Designing a helical minibinder for an archaeal 4VR domain

A tyrosine on one of the target's helices stood out in this site, surrounded by nonpolar side chains from the binder. The target was an archaeal 4-vinyl reductase (4VR) domain-containing protein, and the binder was a 64-residue, three-helix design. Every structure and every effect on binding described here was computed rather than measured.

Target sequence: MFRRFLEAYIDVCNNVVTSSANSVLMFEAGEQAAMDLKTSKIEDIQGEFEKSGMKVAIEVEKKKVRFRIKGLPMRGKECTYCDLLRGFFGGIARKHLDPRYYCKKGAECVPEDEEECIFVAELIG

Starting binder: MDIIEYALREAKRRSKNPISLPLILLDLFAEEYAKDPNIKEEDRLLFRLFYSSFKKVYKRRFLQ

That tyrosine was target Y9. The binder's second helix lay along the target's F5, Y9, V12 and V16, while its third ran from target S52 past A33 and A29 to L25. Each mutant was built on the running best, initially the starting binder, and all mutations were in the binder.

1. L45F enlarged a third-helix leucine that rested against target E48. Applied to the running best, it was predicted to favor binding strongly. F45 still touched E48, but its neighbors rearranged: binder L49 reached target L37, binder F54 reached target L6, and binder F50 left the target's L6, Y9 and M26 for A33. The larger ring may have helped by reseating the helix. L45F was carried forward.

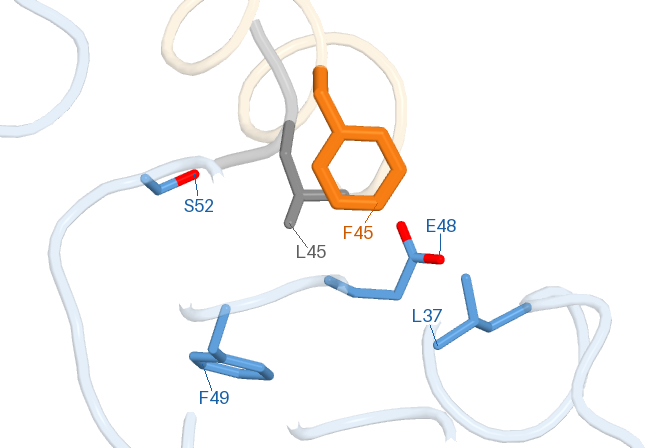
L45F near target L37, E48, F49 and S52, with the old side chain gray, the new one orange and target residues blue, as in all close-ups. Only one of the repeated predictions is pictured each time, with dashes for its possible hydrogen bonds; the text goes by what most predictions agree on, which may be fewer bonds.

2. F54A removed a third-helix ring that lay among target L6, Y9, M26, A29 and L84. With this mutation, the running best was roughly matched in predicted binding. A54 only grazed Y9 and A29, but binder F50 returned to target L6 and Y9, perhaps compensating for the missing ring. The running best kept F54.

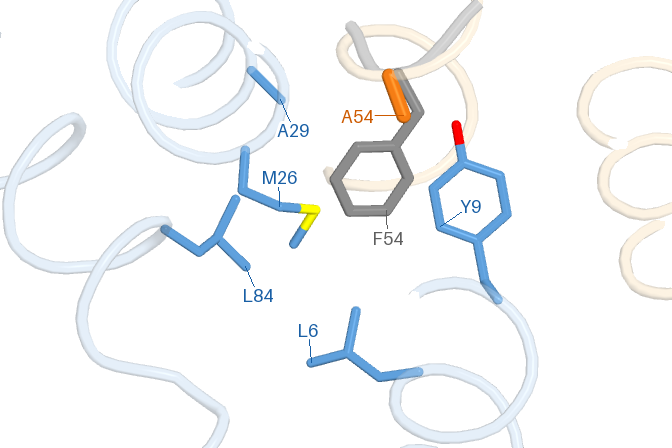
F54A with target L6, Y9, M26, A29 and L84.

3. Y58F took the hydroxyl off a tyrosine late in the third helix, beside target V17 and L25. This mutant showed a loss in predicted affinity. F58 retained only L25, and binder P22 lost target Y9. No hydrogen bond to the target had been broken, and the contacts offered no firm explanation. Y58 stayed.

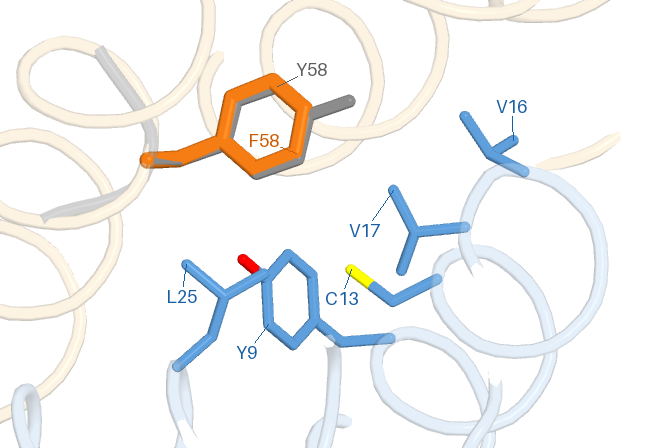
Y58F with target Y9, C13, V16, V17 and L25.

4. L46H replaced a third-helix leucine touching target F2, S52 and M54. Judged against the running best, it diminished modelled binding. H46 kept F2 and M54, exchanged S52 for P73 and formed a hydrogen bond to target Y81. Burying a polar ring among greasy side chains probably cost more than that bond repaid, and L46 was retained.

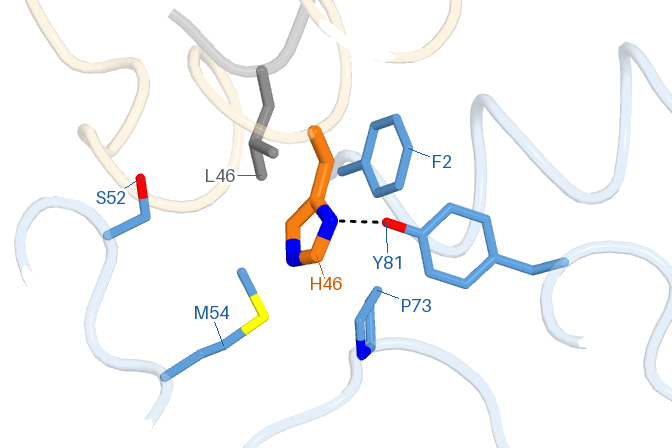
L46H with target F2, S52, M54, P73 and Y81.

5. Y33W enlarged a second-helix tyrosine that touched target M1 and hydrogen-bonded to the backbone of target F2. The mutation was predicted to disfavor binding. W33 leaned on F2 without the hydrogen bond, and the contacts that binder L49, F50 and F54 had gained with L45F disappeared. The bulky indole may have disturbed the seating of the third helix. It was not kept.

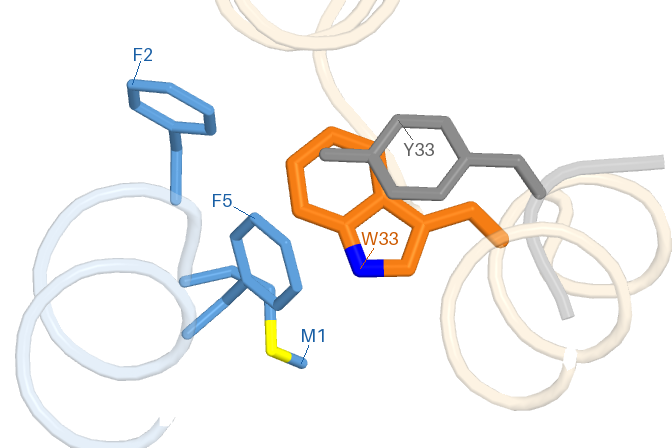
Y33W with target M1, F2 and F5.

6. L23I/F47Y/S53G changed three residues: L23 had no steady partner on the target, F47 touched target F2, and S53 lay against target A29, Q32 and A33, hydrogen-bonding to the A33 backbone. The running best remained much the better binder in the prediction. I23 made no steady contact either, Y47 shifted to target F5, and G53 hardly reached A29 and Q32. Glycine both removes packing and loosens a helix, making it a plausible but unproven culprit.

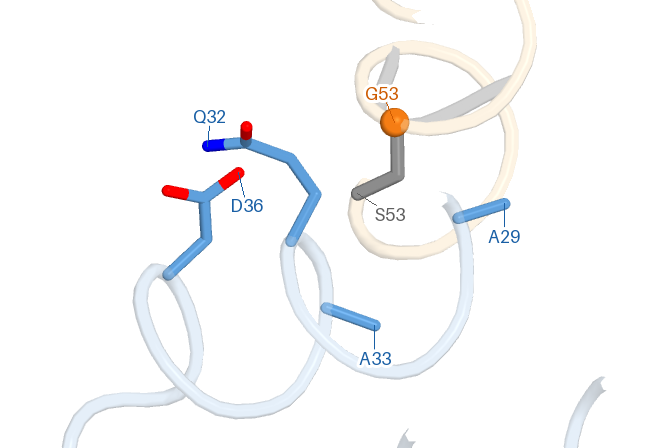
S53G with target A29, Q32, A33 and D36.

7. I3T/I19M/F54N altered I3, which touched target M1, I19, which brushed target V16 and V17, and F54, in its pocket beside target Y9. Computed affinity fell, and the mutant was set aside. T3 met target F5, M19 settled on V16, and N54 held only Y9. Since alanine had been tolerated at 54, any harm from asparagine more likely reflected polarity than size, though the other mutations could have contributed.

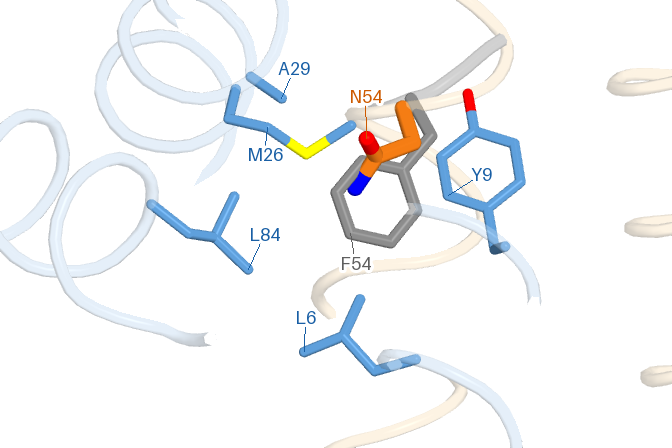
F54N with target L6, Y9, M26, A29 and L84.

8. F29L replaced a second-helix ring that lay against target F5. Compared with the running best, it gave weaker predicted binding. L29 still touched F5, so the contacts did not explain the loss; the branched side chain may simply have fitted less well. F29 stayed.

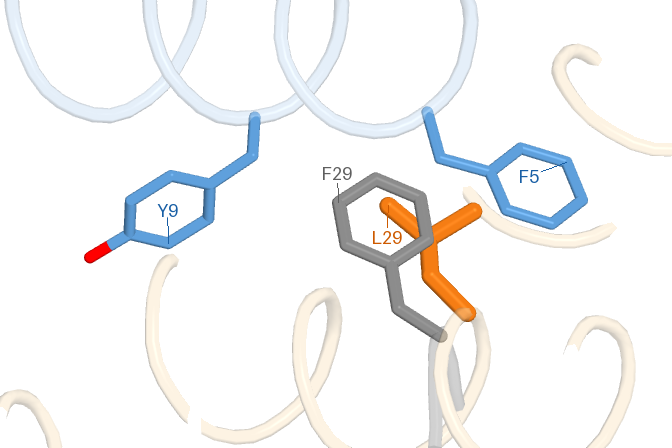
F29L with target F5 and Y9, the old binder superimposed on the new pose.

9. I4F/F29K/D43M drew on all three helices, where I4 touched target R4 and F5, F29 touched F5, and D43 touched target M1. Together the mutations were predicted to disfavor binding heavily, and none was kept. The pose shifted, with F4 on target A8, K29 still on F5 and M43 on target P73. Binder F54 lost target L6 and L84. A charge beside F5 may have been costly, but its effect was not isolated.

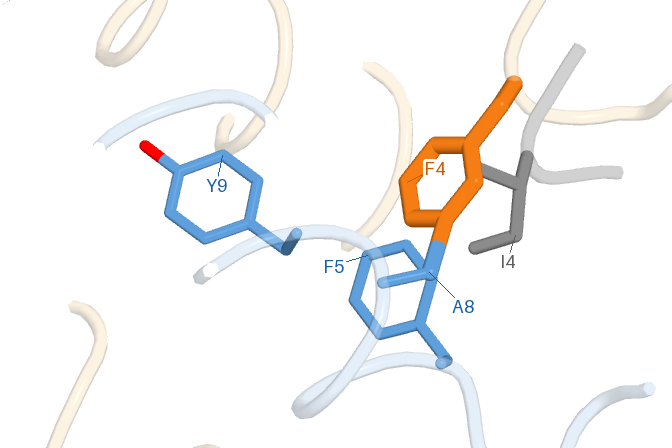
I4F with target F5, A8 and Y9, the old binder superimposed on the new pose.

10. Y33E/D43T/K56L changed Y33 and D43, both near target M1, along with K56, which touched target Q32 and formed a salt bridge with target D36. The running best was predicted to outperform this mutant by a wide margin. E33 had no steady contact, T43 only skimmed target F2, and L56 kept Q32 without the salt bridge. Weakened packing at the target's N-terminus and the lost charge pair could both have mattered.

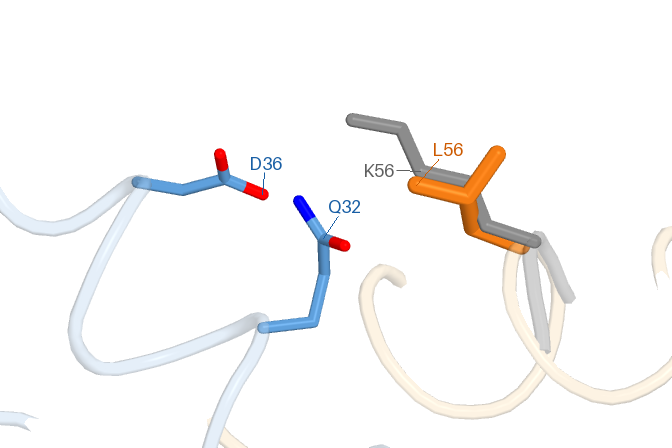
K56L with target Q32 and D36.

11. P22L/F47K/V57K replaced three nonpolar residues: P22 against target Y9, V12, C13 and V16, F47 against target F2, and V57 against target L25, E28 and A29. Predicted affinity dropped sharply, and the mutant was discarded. It could not be placed on the target with confidence, so no new contacts could be assigned. Putting lysines into a largely hydrophobic interface was one possible cause.

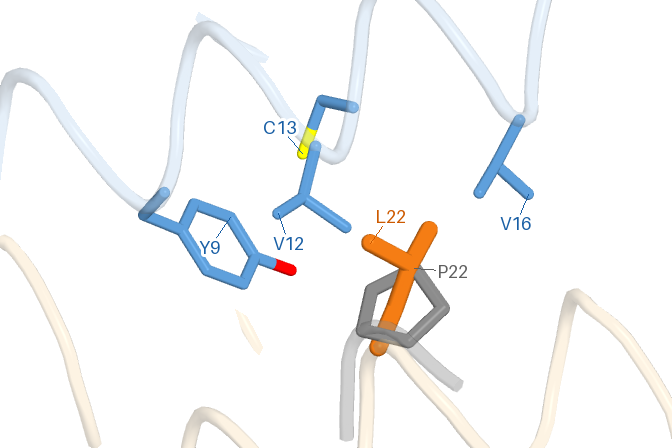
P22L with target Y9, V12, C13 and V16.

12. Y33I/E41K/S53P changed Y33 and S53, which hydrogen-bonded to the target backbone at F2 and A33 respectively, and E41, which had no steady contact. Judged against the running best, the set improved predicted binding. I33 met target F2 and F5, K41 reached target S52, and P53 covered target A29, Q32 and A33. Both hydrogen bonds were gone, suggesting that nonpolar packing could replace them, even from a proline, which usually strains a helix. No single mutation could be credited, and all three were carried forward.

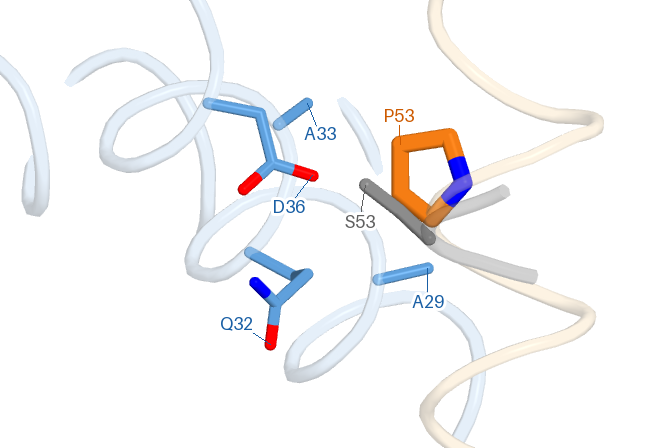
S53P with target A29, Q32, A33 and D36.

13. L49F enlarged a third-helix leucine that touched target A33 and F88. Applied to the running best, it strongly disfavored modelled binding. The new ring kept both partners and added target L37, but binder I33 and I39 lost target F2, and binder E32 lost target F5. The ring was probably too large for its niche and displaced the binder elsewhere. L49 stayed.

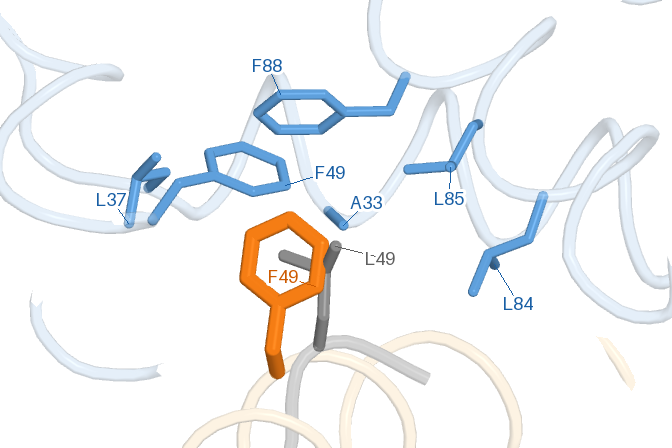
L49F with target A33, L37, F49, L84, L85 and F88.

14. F29M/E42M/Y58L changed F29, now against target F5, A8 and Y9, and Y58, against target V17 and L25. It also replaced E42, which touched target G53, M54 and P73 and shared a backbone hydrogen bond with target S52. The running best was outperformed in predicted binding. M29 kept only F5, M42 kept only M54, and L58 turned to Y9. Removing a charge beside M54 may have helped, but the contacts did not single out a cause. All three mutations were carried forward.

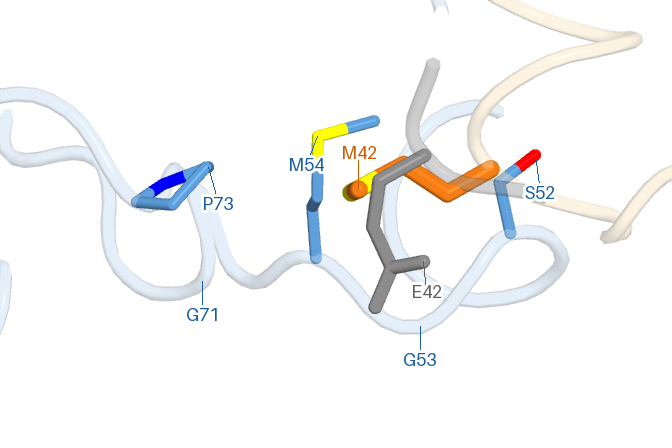
E42M with target S52, G53, M54, G71 and P73.

15. D43N/F54W/L58V altered D43, which touched target M1 and hydrogen-bonded to the backbone of target F2, together with F54 and L58, which both touched target Y9. The mutant showed a large loss in computed affinity and was dropped. N43 touched target F2 and P73 without that bond, and V58 had no steady contact. W54 hydrogen-bonded to Y9 and reached target C13 but left target L6, M26 and L84, suggesting that the indole did not fit the pocket.

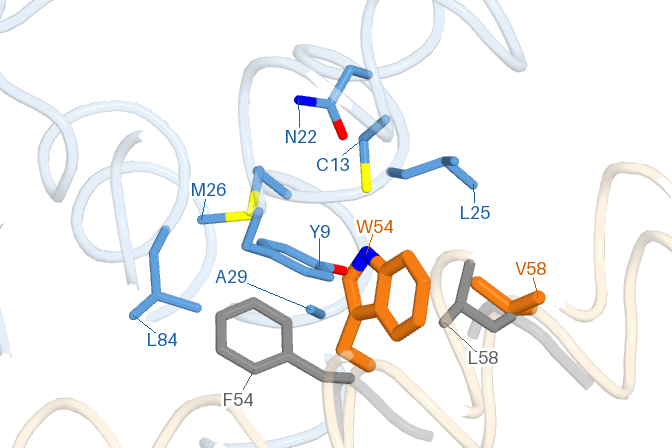
F54W/L58V with target Y9, C13, N22, L25, M26, A29 and L84.

16. F50L/F54Y/L58Q changed F50, against target F2, A33 and L84, as well as the pocket-filling F54 and L58, beside target Y9. Predicted binding was greatly diminished relative to the running best, which stood. L50 touched target F2, Y9 and M26, Q58 hydrogen-bonded to Y9, and Y54 had no steady contact. The pocket may have excluded the added hydroxyl, although the mutations could not be weighed separately.

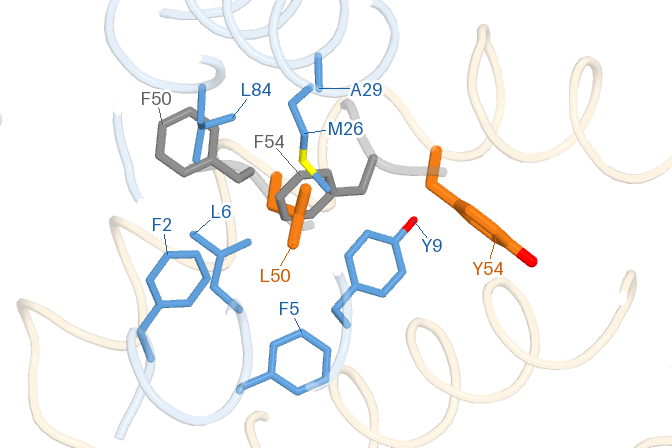
F50L/F54Y with target F2, F5, L6, Y9, M26, A29 and L84.

17. D2Q/I39L/M42L replaced D2, which formed a salt bridge with target R4, the loop residue I39, on target M1, and M42, on target M54. The combination was predicted to disfavor binding and was not kept. L39 and L42 preserved their contacts, with L42 adding target P73, while Q2 had no steady partner. The lost salt bridge was the most visible explanation, though it was not tested alone.

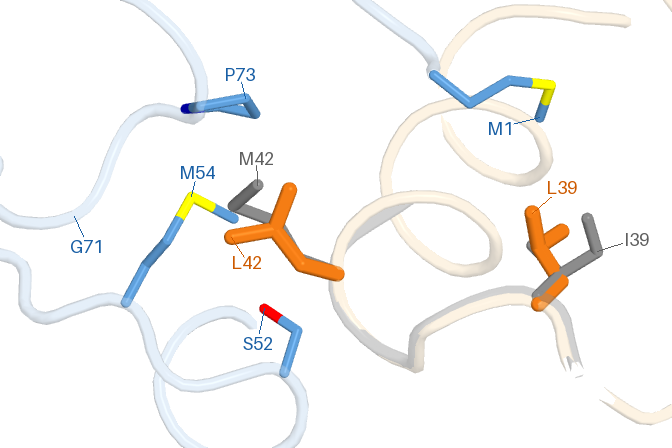
M42L/I39L with target M1, S52, M54, G71 and P73.

The best design overall was mutant 14, carrying F29M/Y33I/E41K/E42M/L45F/S53P/Y58L. It had a confidently modelled interface and was predicted to bind far better than the starting binder.

Final binder: MDIIEYALREAKRRSKNPISLPLILLDLMAEEIAKDPNIKKMDRFLFRLFYSPFKKVLKRRFLQ

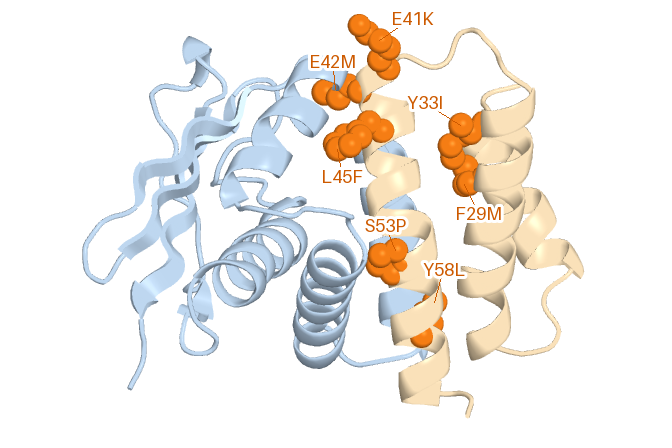
The whole final complex, with the target pale blue, the binder pale orange and the side chains that differ from the start as orange spheres.

For this target, the predictions favored a broad nonpolar face with carefully sized side chains. Binder P22, L25, L26 and M29 covered the target helix bearing F5 and Y9, while binder L46, F47 and F50 gathered around target F2. The clearest preferences came from single mutations: phenylalanine over leucine at binder 45, which ended up beside target E48, F49, S52 and M54, and leucine over histidine at 46 and over phenylalanine at 49. The pocket at binder 54 accepted phenylalanine or alanine. I33, M42, P53 and L58 were favored only as parts of combinations, as were the charges of binder D2 and K56 opposite target R4 and D36.

The predictions argued against extra bulk at binder 33 and 49 and, less certainly, against glycine at 53, polar or larger residues at 54, and lysine at 29, 47 or 57. They also gave little reason to trade hydrophobic fit for hydrogen bonds, since new bonds to target Y9 and Y81 came with weaker predicted binding.